A Nanobody against a Pentapeptide Repeat Protein, Round by Round

The target was a pentapeptide repeat protein from Oscillatoriales, an order of cyanobacteria; the sequence may be only one domain of it. The binder was a nanobody, a single antibody domain that makes most of its contacts through three loops, CDR1, CDR2 and CDR3. No laboratory measurement stands behind what follows: every structure and every effect on binding was predicted by computer.

Target sequence: MKANGSKKSFFINLKGADLTNANLAGINLGKADLEHAIFEGANLQDADFSQVRNLRVSQIKQAVNWQSARYHQSLQQELGIANY

Starting binder sequence: QVQLVESGGGLVQAGGSLRLSCAASGATFRPIHMTWFRQAPGKEREFVAAVIWSNGSTTYLPSVKGRFTISRDNAKNTVYLQMSSLKPEDTAVYYCGGLAIDLRTGNLNFDYWGQGTQVTVSS

Structure prediction before any mutation:
């Protein structure tokens, strides 16, 4: 059994969602709205946040392995991650 | 493992009301974002409503906004869909699903669907 989000639901609303200690390794949340989502202790290893919306440095730095994830270019600059 | 079971469907006249339930069993999980979808015969699955578990924030398909209410019971890990002012166009199998954290592994990517519950609205 598998949930199938429609092609129209790429913009998942996760504002304020509690992702504390979640294993998000390799996850791709598309253009999800992550405003105020809580990432304390979450594992971001290789996650793809390049298209997410409203994500802030303060949220990211609460997580572990955040340096290996992908981010939008402007957020990379705020985080101090080298451009490649 | 998590099993989602939808219930509360049935046959109802246009203008009527139904309350759907979706309960989880079989495993320990923490819901993050729980969703109702529907699928009419010959059509693709359509988003209906969703709730963010931590704060109760809701999102609705525009055509059901004001008529349907999604809610949750945190103590029972149960999500509900209160449907009112039902129209024949609401006829479909309704499924619940969502994102949850498996508390044993910490993994987020539970994307489970139940068997669905039939809602039939007669004119």
């Amino acid at each position: 059994m598998k949930a199938n989000g429609s092609k129209k639901s790429f913009f998942i609303n996760l504002k304020g969602a509690d992702l504390t200690n979640a294993n998000l390794a390799g996850i791709n949340l598309g253009k999800a709205d992550l405003e105020h989502a809580i990432f304390e202790g979450a594992n971001l290893q290789d996650a793809d946040f390049s298209q997410v919306r409203n994500l802030r440095v303060s949220q990211i730095k609460q997580a572990v392995n955040w340096q290996s994830a992908r981010y939008h270019q402007s957020l990379q600059q705020e985080l101090g991650i080298a451009n490649y | 493992q998590v099993q989602l079971v939808e219930s509360g469907g049935g046959l109802v006249q246009a203008g009527g009301s139904l309350r759907l339930s979706c309960a989880a069993s079989g495993a320990t999980f923490r819901p993050i974002h729980m969703t109702w979808f529907r699928q009419a015969p010959g059509k693709e699955r359509e988003f209906v409503a969703a709730v963010i578990w931590s704060n109760g924030s809701t999102t609705y398909l525009p055509s059901v906004k004001g008529r349907f209410t999604i809610s949750r019971d945190n103590a029972k890990n149960t999500v509900y869909l209160q449907m009112s002012s039902l129209k024949p166009e609401d006829t479909a199998v309704y499924y619940c699903g969502g994102l949850a954290i498996d508390l044993r592994t910490g993994n987020l990517n539970f994307d489970y669907w139940g068997q669905g519950t039939q809602v039939t609205v007669s004119s």

Residues in both chains are numbered sequentially as shown, not by an antibody scheme. The site lies on target loops between I12 and L29. It mixes greasy side chains (I12, L14, L19, L24, I27, L29) with an acidic one (D18), polar asparagines (N13, N23) and exposed backbone.

In the starting model, binder R30 in CDR1 paired with D18 of the target through charge and hydrogen bonding, while I32 lay against L19. In CDR2, I52 covered N13, L14, K15 and A17, and the side chains of S54 and N55 hydrogen-bonded to the backbone of G16 and K15. In CDR3, I101 met A22, L108 met L24 and I27, and N107 hydrogen-bonded to N23.

Each round tested one or two replacements on the reference, meaning the best design so far. A variant became the new reference only if it was predicted to bind better.

Round 1. The replacement was D111S, near the end of CDR3. In the reference, D111 rested against A3 of the target. Assessed with D111S, the binder was predicted to perform about like the reference, which stayed in place. S111 made no steady contact with the target, while binder L99 and F110 picked up L14 and I27. Those small gains may have offset the lost contact.

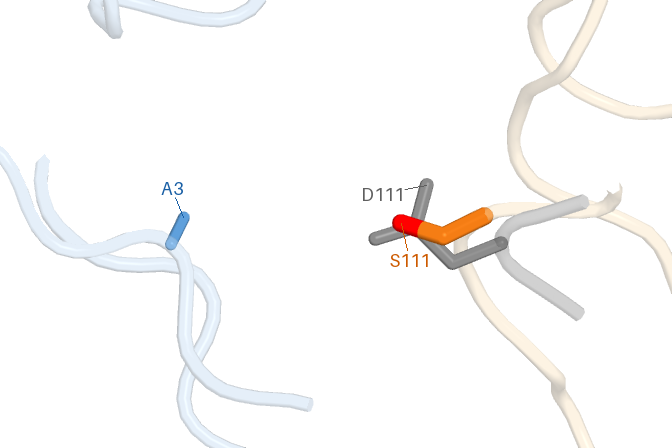
Close-up of D111S, with the old side chain in gray, the new one in orange and target residue A3 in blue. These views use one predicted model apiece and draw its polar contacts as dashes; the discussion ignores those that don't recur across predictions.

Round 2. The replacement was F110Y, also in CDR3. F110 had no steady contact with the target in the reference. F110Y was likely a wash, and it was not carried forward. Y110 settled against I27, and L99 gained I12. Tyrosine keeps the aromatic ring of phenylalanine, which may be why so little changed.

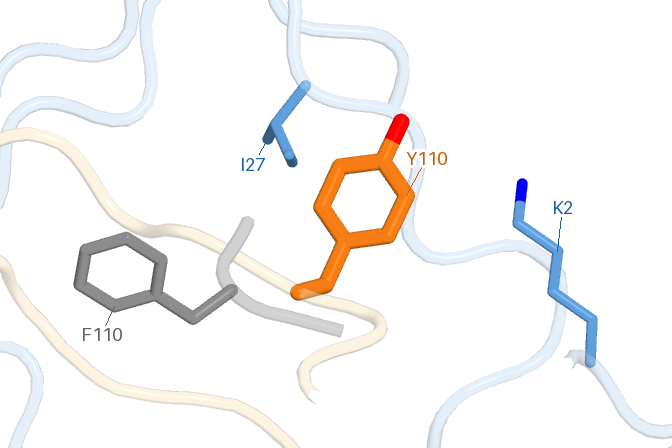
Close-up of F110Y, with target residues K2 and I27.

Round 3. The replacements were H33W in CDR1 and I52T in CDR2. H33 touched I12 and L14; I52 covered N13, L14, K15 and A17. As a result of the pair, predicted affinity increased, and both were carried forward. W33 kept I12 and L14 and added F10, while T52 exchanged its greasy contacts for a side-chain hydrogen bond to the backbone of N13. Binder F47 also reached F10, and L99 reached L14. Tryptophan's larger aromatic surface probably suits this greasy patch, but the pair was not tested apart.

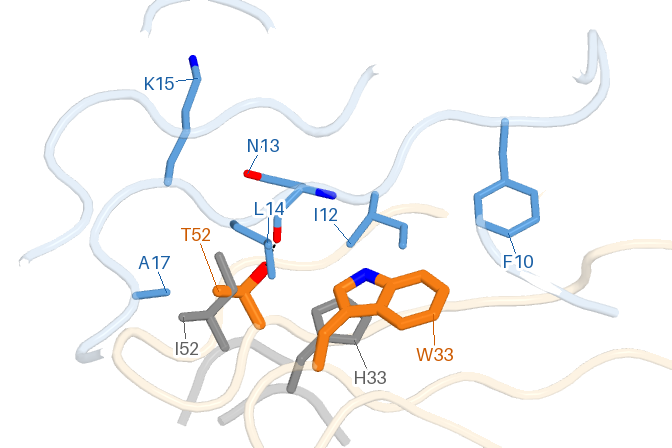
Close-up of H33W and I52T, with target residues F10, I12, N13, L14, K15 and A17.

Round 4. The replacements were I32W in CDR1 and D111Q in CDR3. I32 sat against L19, and D111 now made only faint contact with M1. Assessed with both, the binder was predicted to underperform the reference by a wide margin, so neither was kept. The model gave no dependable placement, leaving no new contacts to read. The change in side-chain size beside L19 may have mattered, though D111Q cannot be ruled out.

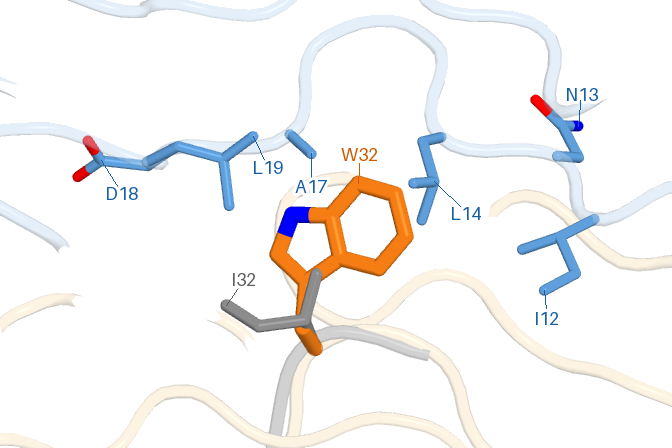
Close-up of I32W laid onto the earlier design's pose, with target residues I12, N13, L14, A17, D18 and L19.

Round 5. The replacements were I32F in CDR1 and S57R in CDR2. I32 again lay on L19, and S57 only brushed N13. The pair was likely a large setback, and the reference stood. Once more the predicted arrangement was too uncertain to interpret. Phenylalanine is also larger than isoleucine, which may disturb the fit at L19, but S57R brought in bulk and charge of its own.

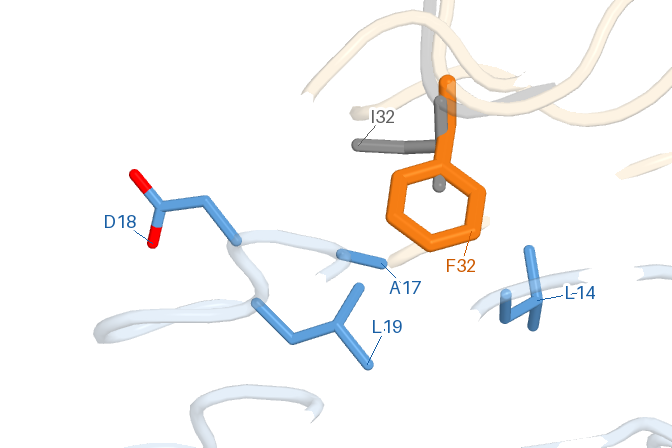
Close-up of I32F laid onto the earlier design's pose, with target residues L14, A17, D18 and L19.

Round 6. The replacements were R30H in CDR1 and N107Y in CDR3. R30 hydrogen-bonded through its side chain to the backbone of D18, and N107 hydrogen-bonded to N23. As a result of the pair, predicted affinity decreased sharply, and neither was kept. No reliable pose emerged. Histidine is mostly uncharged at neutral pH, so it may serve acidic D18 less well, but N107Y could equally be to blame.

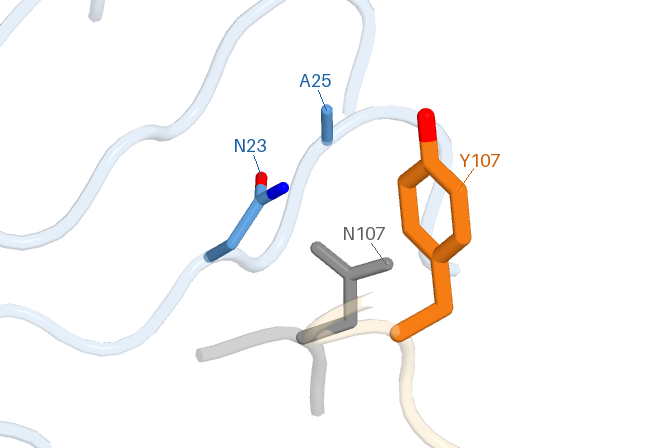
Close-up of N107Y, with target residues N23 and A25.

Round 7. The replacements were L99S and D111W, both in CDR3. L99 lay against L14, while D111 had only its faint contact with M1. Assessed with both, the binder was predicted to fall far short of the reference, which was retained. Its position on the target could not be modelled with confidence. Serine is small and polar, a poor stand-in for leucine beside L14, though the large tryptophan at 111 may have contributed.

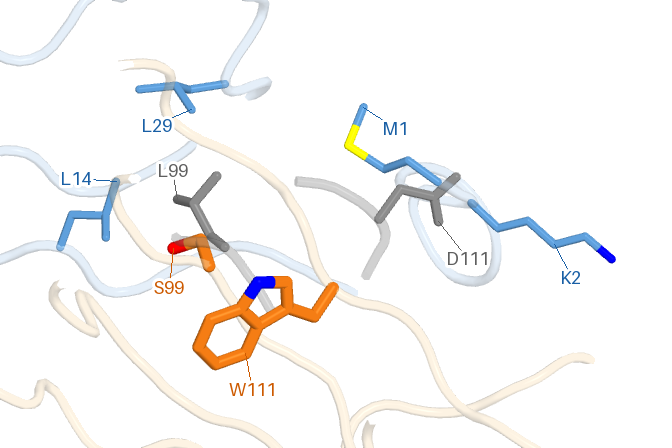
Close-up of L99S and D111W, with target residues M1, K2, L14 and L29.

Round 8. The replacements were R30T in CDR1 and T52N in CDR2. Both old residues used their side chains to hydrogen-bond to target backbone, R30 at D18 and T52 at N13. The pair was likely a severe setback, and the reference did not change. The model offered no trustworthy contacts. Threonine lacks arginine's positive charge, a plausible loss beside D18, but the share owed to T52N is unknown.

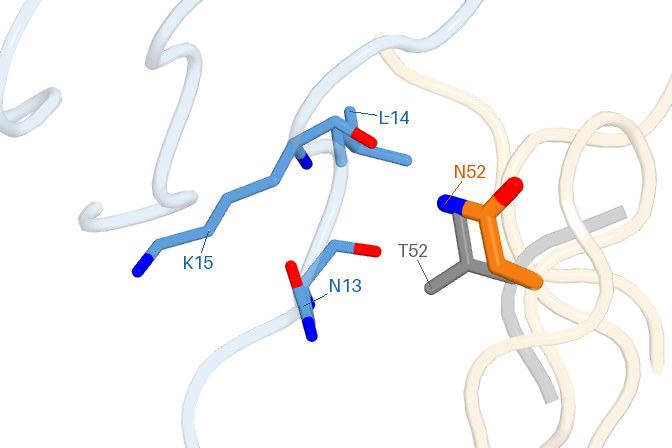
Close-up of T52N laid onto the earlier design's pose, with target residues N13, L14 and K15.

Round 9. The replacements were I32P in CDR1 and S57T in CDR2. I32 covered L19, and S57 had slight contact with N13. As a result of the pair, predicted affinity dropped steeply, and both were set aside. The complex was not placed convincingly. Proline is smaller than isoleucine and stiffens the chain, so it may have upset the loop, but S57T was not tested alone.

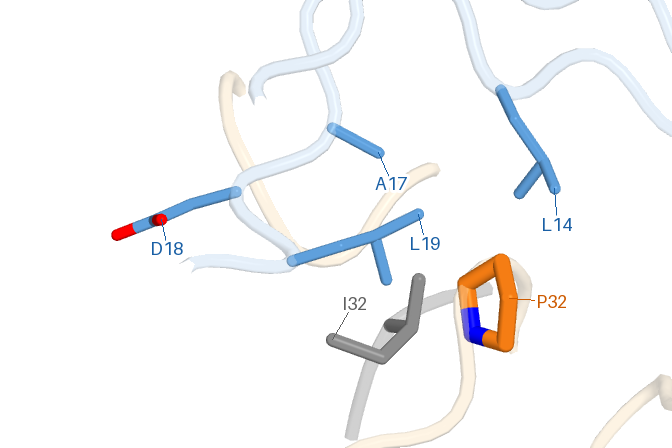
Close-up of I32P laid onto the earlier design's pose, with target residues L14, A17, D18 and L19.

Round 10. The only replacement was R30S, in CDR1. R30 still hydrogen-bonded to the backbone of D18. Assessed with R30S, the binder was predicted to be much weaker than the reference, which remained. The binding pose was again unreliable. With nothing else altered, the predicted loss belongs to this position; serine is short and uncharged, so it probably cannot do arginine's work beside an acidic residue.

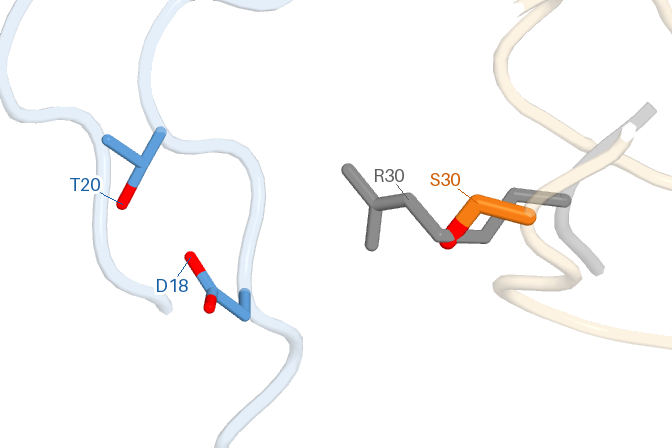
Close-up of R30S, with target residues D18 and T20.

Round 11. The only replacement was D111I, in CDR3. D111 did no more than graze M1. D111I was likely a large improvement, and it was carried forward. Yet I111 made no steady contact with the target, and binder N55 lost its hydrogen bond to the backbone of K15. The contacts therefore do not explain the gain. Nor does losing the negative charge seem enough, since D111S lost it too with no clear benefit.

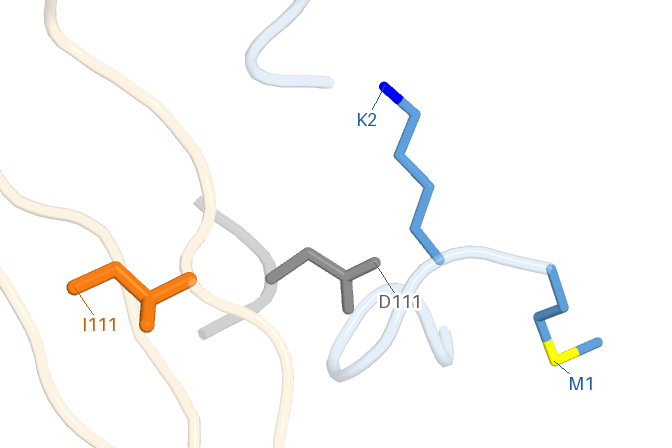
Close-up of D111I, with target residues M1 and K2.

Round 12. The only replacement was T52L, in CDR2. T52 hydrogen-bonded through its side chain to the backbone of N13. As a result of T52L, predicted affinity decreased, and the reference was kept. L52 lay against L14 and A17, but the bond to N13 was gone, and so was R30's bond to D18. Leucine's side chain cannot hydrogen-bond, and the added greasy contact probably did not repay the lost polar ones.

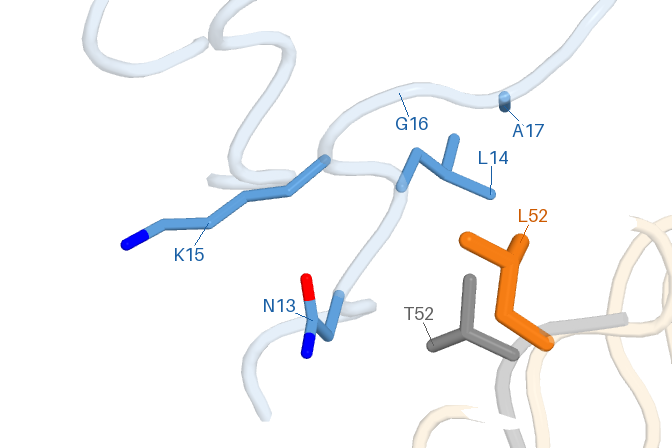
Close-up of T52L, with target residues N13, L14, K15, G16 and A17.

Round 13. The replacements were L108M and F110I, both in CDR3. L108 covered L19, L24 and I27 and shared a backbone-to-backbone hydrogen bond with N23; F110 touched N4 and I12. Assessed with both, the binder was predicted to do far worse than the reference, so neither was kept. The pose shifted. M108 held the backbone bond, L24 and I27, and traded L19 for L29, while L99 gained I12. I110 had no steady contact, perhaps because isoleucine lacks phenylalanine's broad ring, but the two effects cannot be separated.

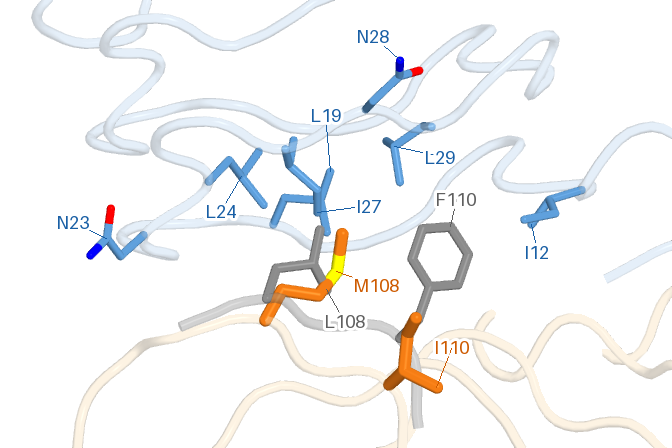
Close-up of L108M and F110I, with target residues I12, L19, N23, L24, I27, N28 and L29.

Round 14. The replacements were T35H, at the end of CDR1, and L108N in CDR3. T35 had no steady contact with the target; L108 covered L19, L24 and I27 and bonded to N23 through its backbone. The pair was likely a major setback, and the reference held. No new contacts could be read with confidence. Polar asparagine is a poor match for three greasy neighbors, though T35H may have done harm within the binder itself.

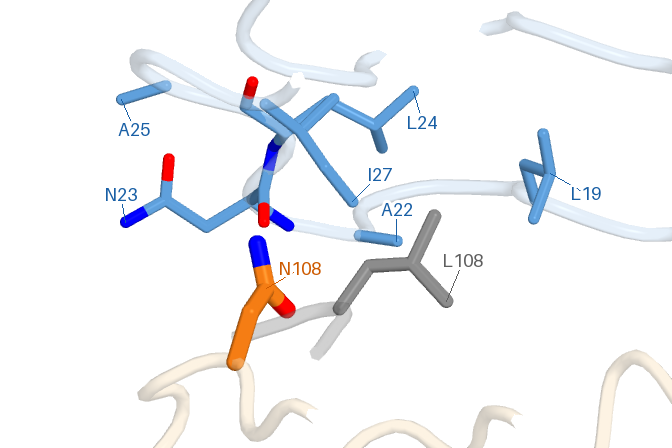
Close-up of L108N laid onto the earlier design's pose, with target residues L19, A22, N23, L24, A25 and I27.

Round 15. The replacements were S54N in CDR2 and Y112P in CDR3. S54 made only light contact with K15, G16 and A17, and Y112 with K2. As a result of the pair, predicted affinity increased, and both were carried forward. N54 formed a side-chain hydrogen bond to the backbone of G16, P112 had no steady contact, and F110 gained L29. Asparagine's longer polar side chain may reach the target backbone better than serine's, but Y112P was never separated from it.

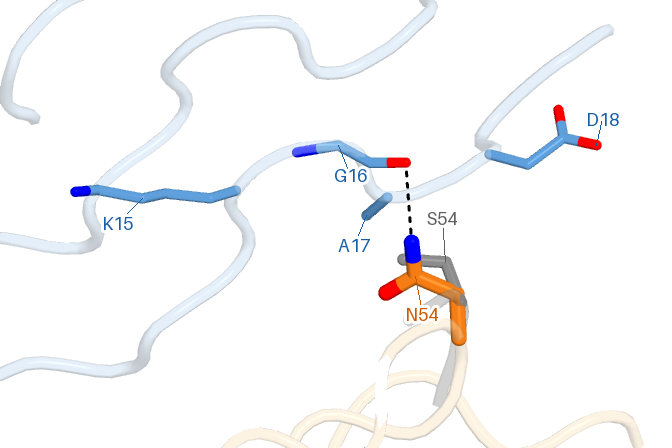
Close-up of S54N, with target residues K15, G16, A17 and D18.

Round 16. The replacements were R30N in CDR1 and I101Y in CDR3. R30 hydrogen-bonded to the backbone of D18, and I101 lay against A22. Assessed with both, the binder was predicted to trail the reference badly, and neither was adopted. The model could not settle on a credible pose. Asparagine, like serine in R30S, lacks arginine's charge, which may account for much of the loss; the part played by I101Y stays open.

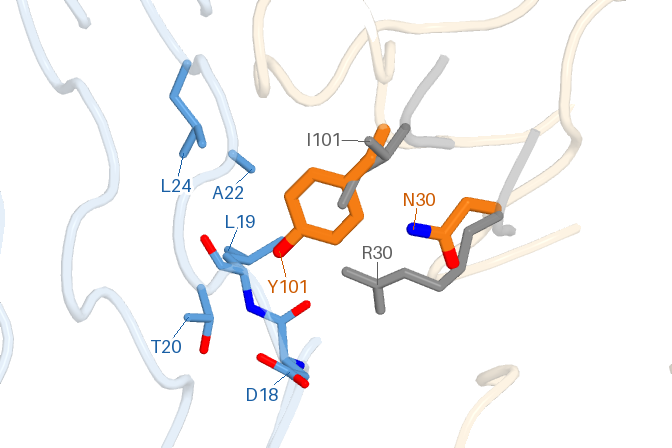
Close-up of R30N and I101Y laid onto the earlier design's pose, with target residues D18, L19, T20, A22 and L24.

Round 17. The replacements were I101T and F110V, both in CDR3. I101 covered A22, and F110 lay against I12 and L29. The pair was likely a heavy setback, and the reference was unchanged. The predicted complex was too uncertain to show new contacts. Both new side chains offer less greasy surface than the old ones, a probable weakness here, but the loss cannot be divided between them.

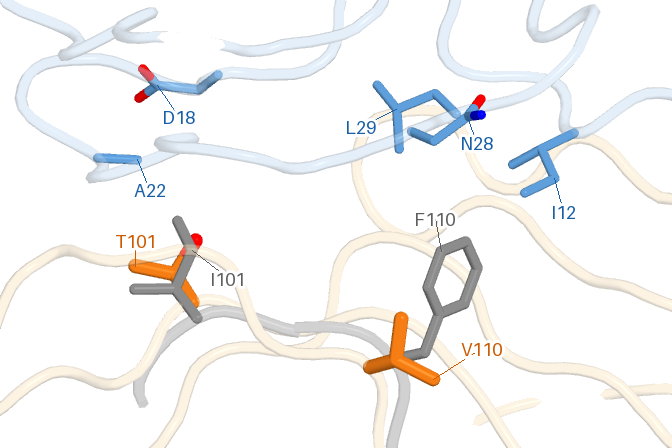
Close-up of I101T and F110V laid onto the earlier design's pose, with target residues I12, D18, A22, N28 and L29.

The best design overall was therefore the one from round 15, carrying H33W, I52T, S54N, D111I and Y112P. It was predicted to bind far better than the starting nanobody.

Final binder sequence: QVQLVESGGGLVQAGGSLRLSCAASGATFRPIWMTWFRQAPGKEREFVAAVTWNNGSTTYLPSVKGRFTISRDNAKNTVYLQMSSLKPEDTAVYYCGGLAIDLRTGNLNFIPWGQGTQVTVSS

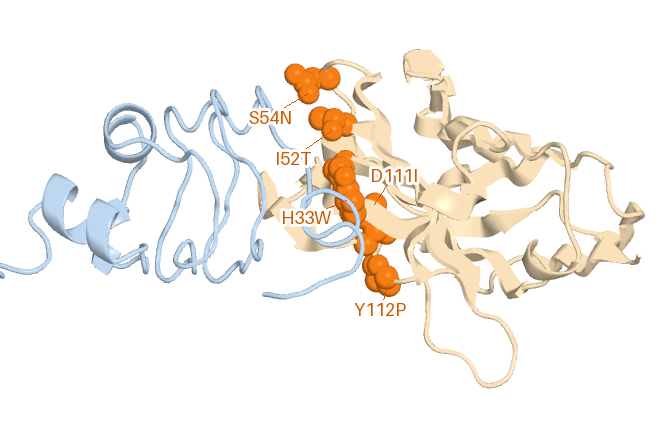
The whole final complex, with the target in pale blue, the binder in pale orange and the side chains that differ from the start as orange spheres.

What does this target want from a binder? The predictions favor a positive charge facing D18. R30 is the best-supported position: R30S failed alone, and histidine, threonine and asparagine each failed in company.

Where CDR2 crosses N13 to G16, they favor modest polar side chains that hydrogen-bond to exposed backbone. T52 serves N13, and leucine there was worse on its own. N54 serves G16, although its benefit arrived together with Y112P. S57 also hydrogen-bonds to N13 in the final model; its replacements failed only alongside changes at I32.

The greasy parts of the site call for greasy partners. W33 covers I12 and L14, L99 covers L14 and L29, I32 meets L19, I101 meets A22, and L108 spans L19, L24 and I27. Polar or differently sized substitutes at 32, 99, 101 and 108 all coincided with large predicted losses, but always in pairs, so the caution is reasonable rather than proven. At 110 an aromatic ring looks preferable: tyrosine was neutral, while isoleucine and valine appeared only in failing pairs.

N107 and the backbone of G106 and L108 all bond to N23, which argues for preserving this stretch of CDR3. Position 111 is a reminder of the limits of reading contacts: isoleucine was strongly favored there without steadily touching the target.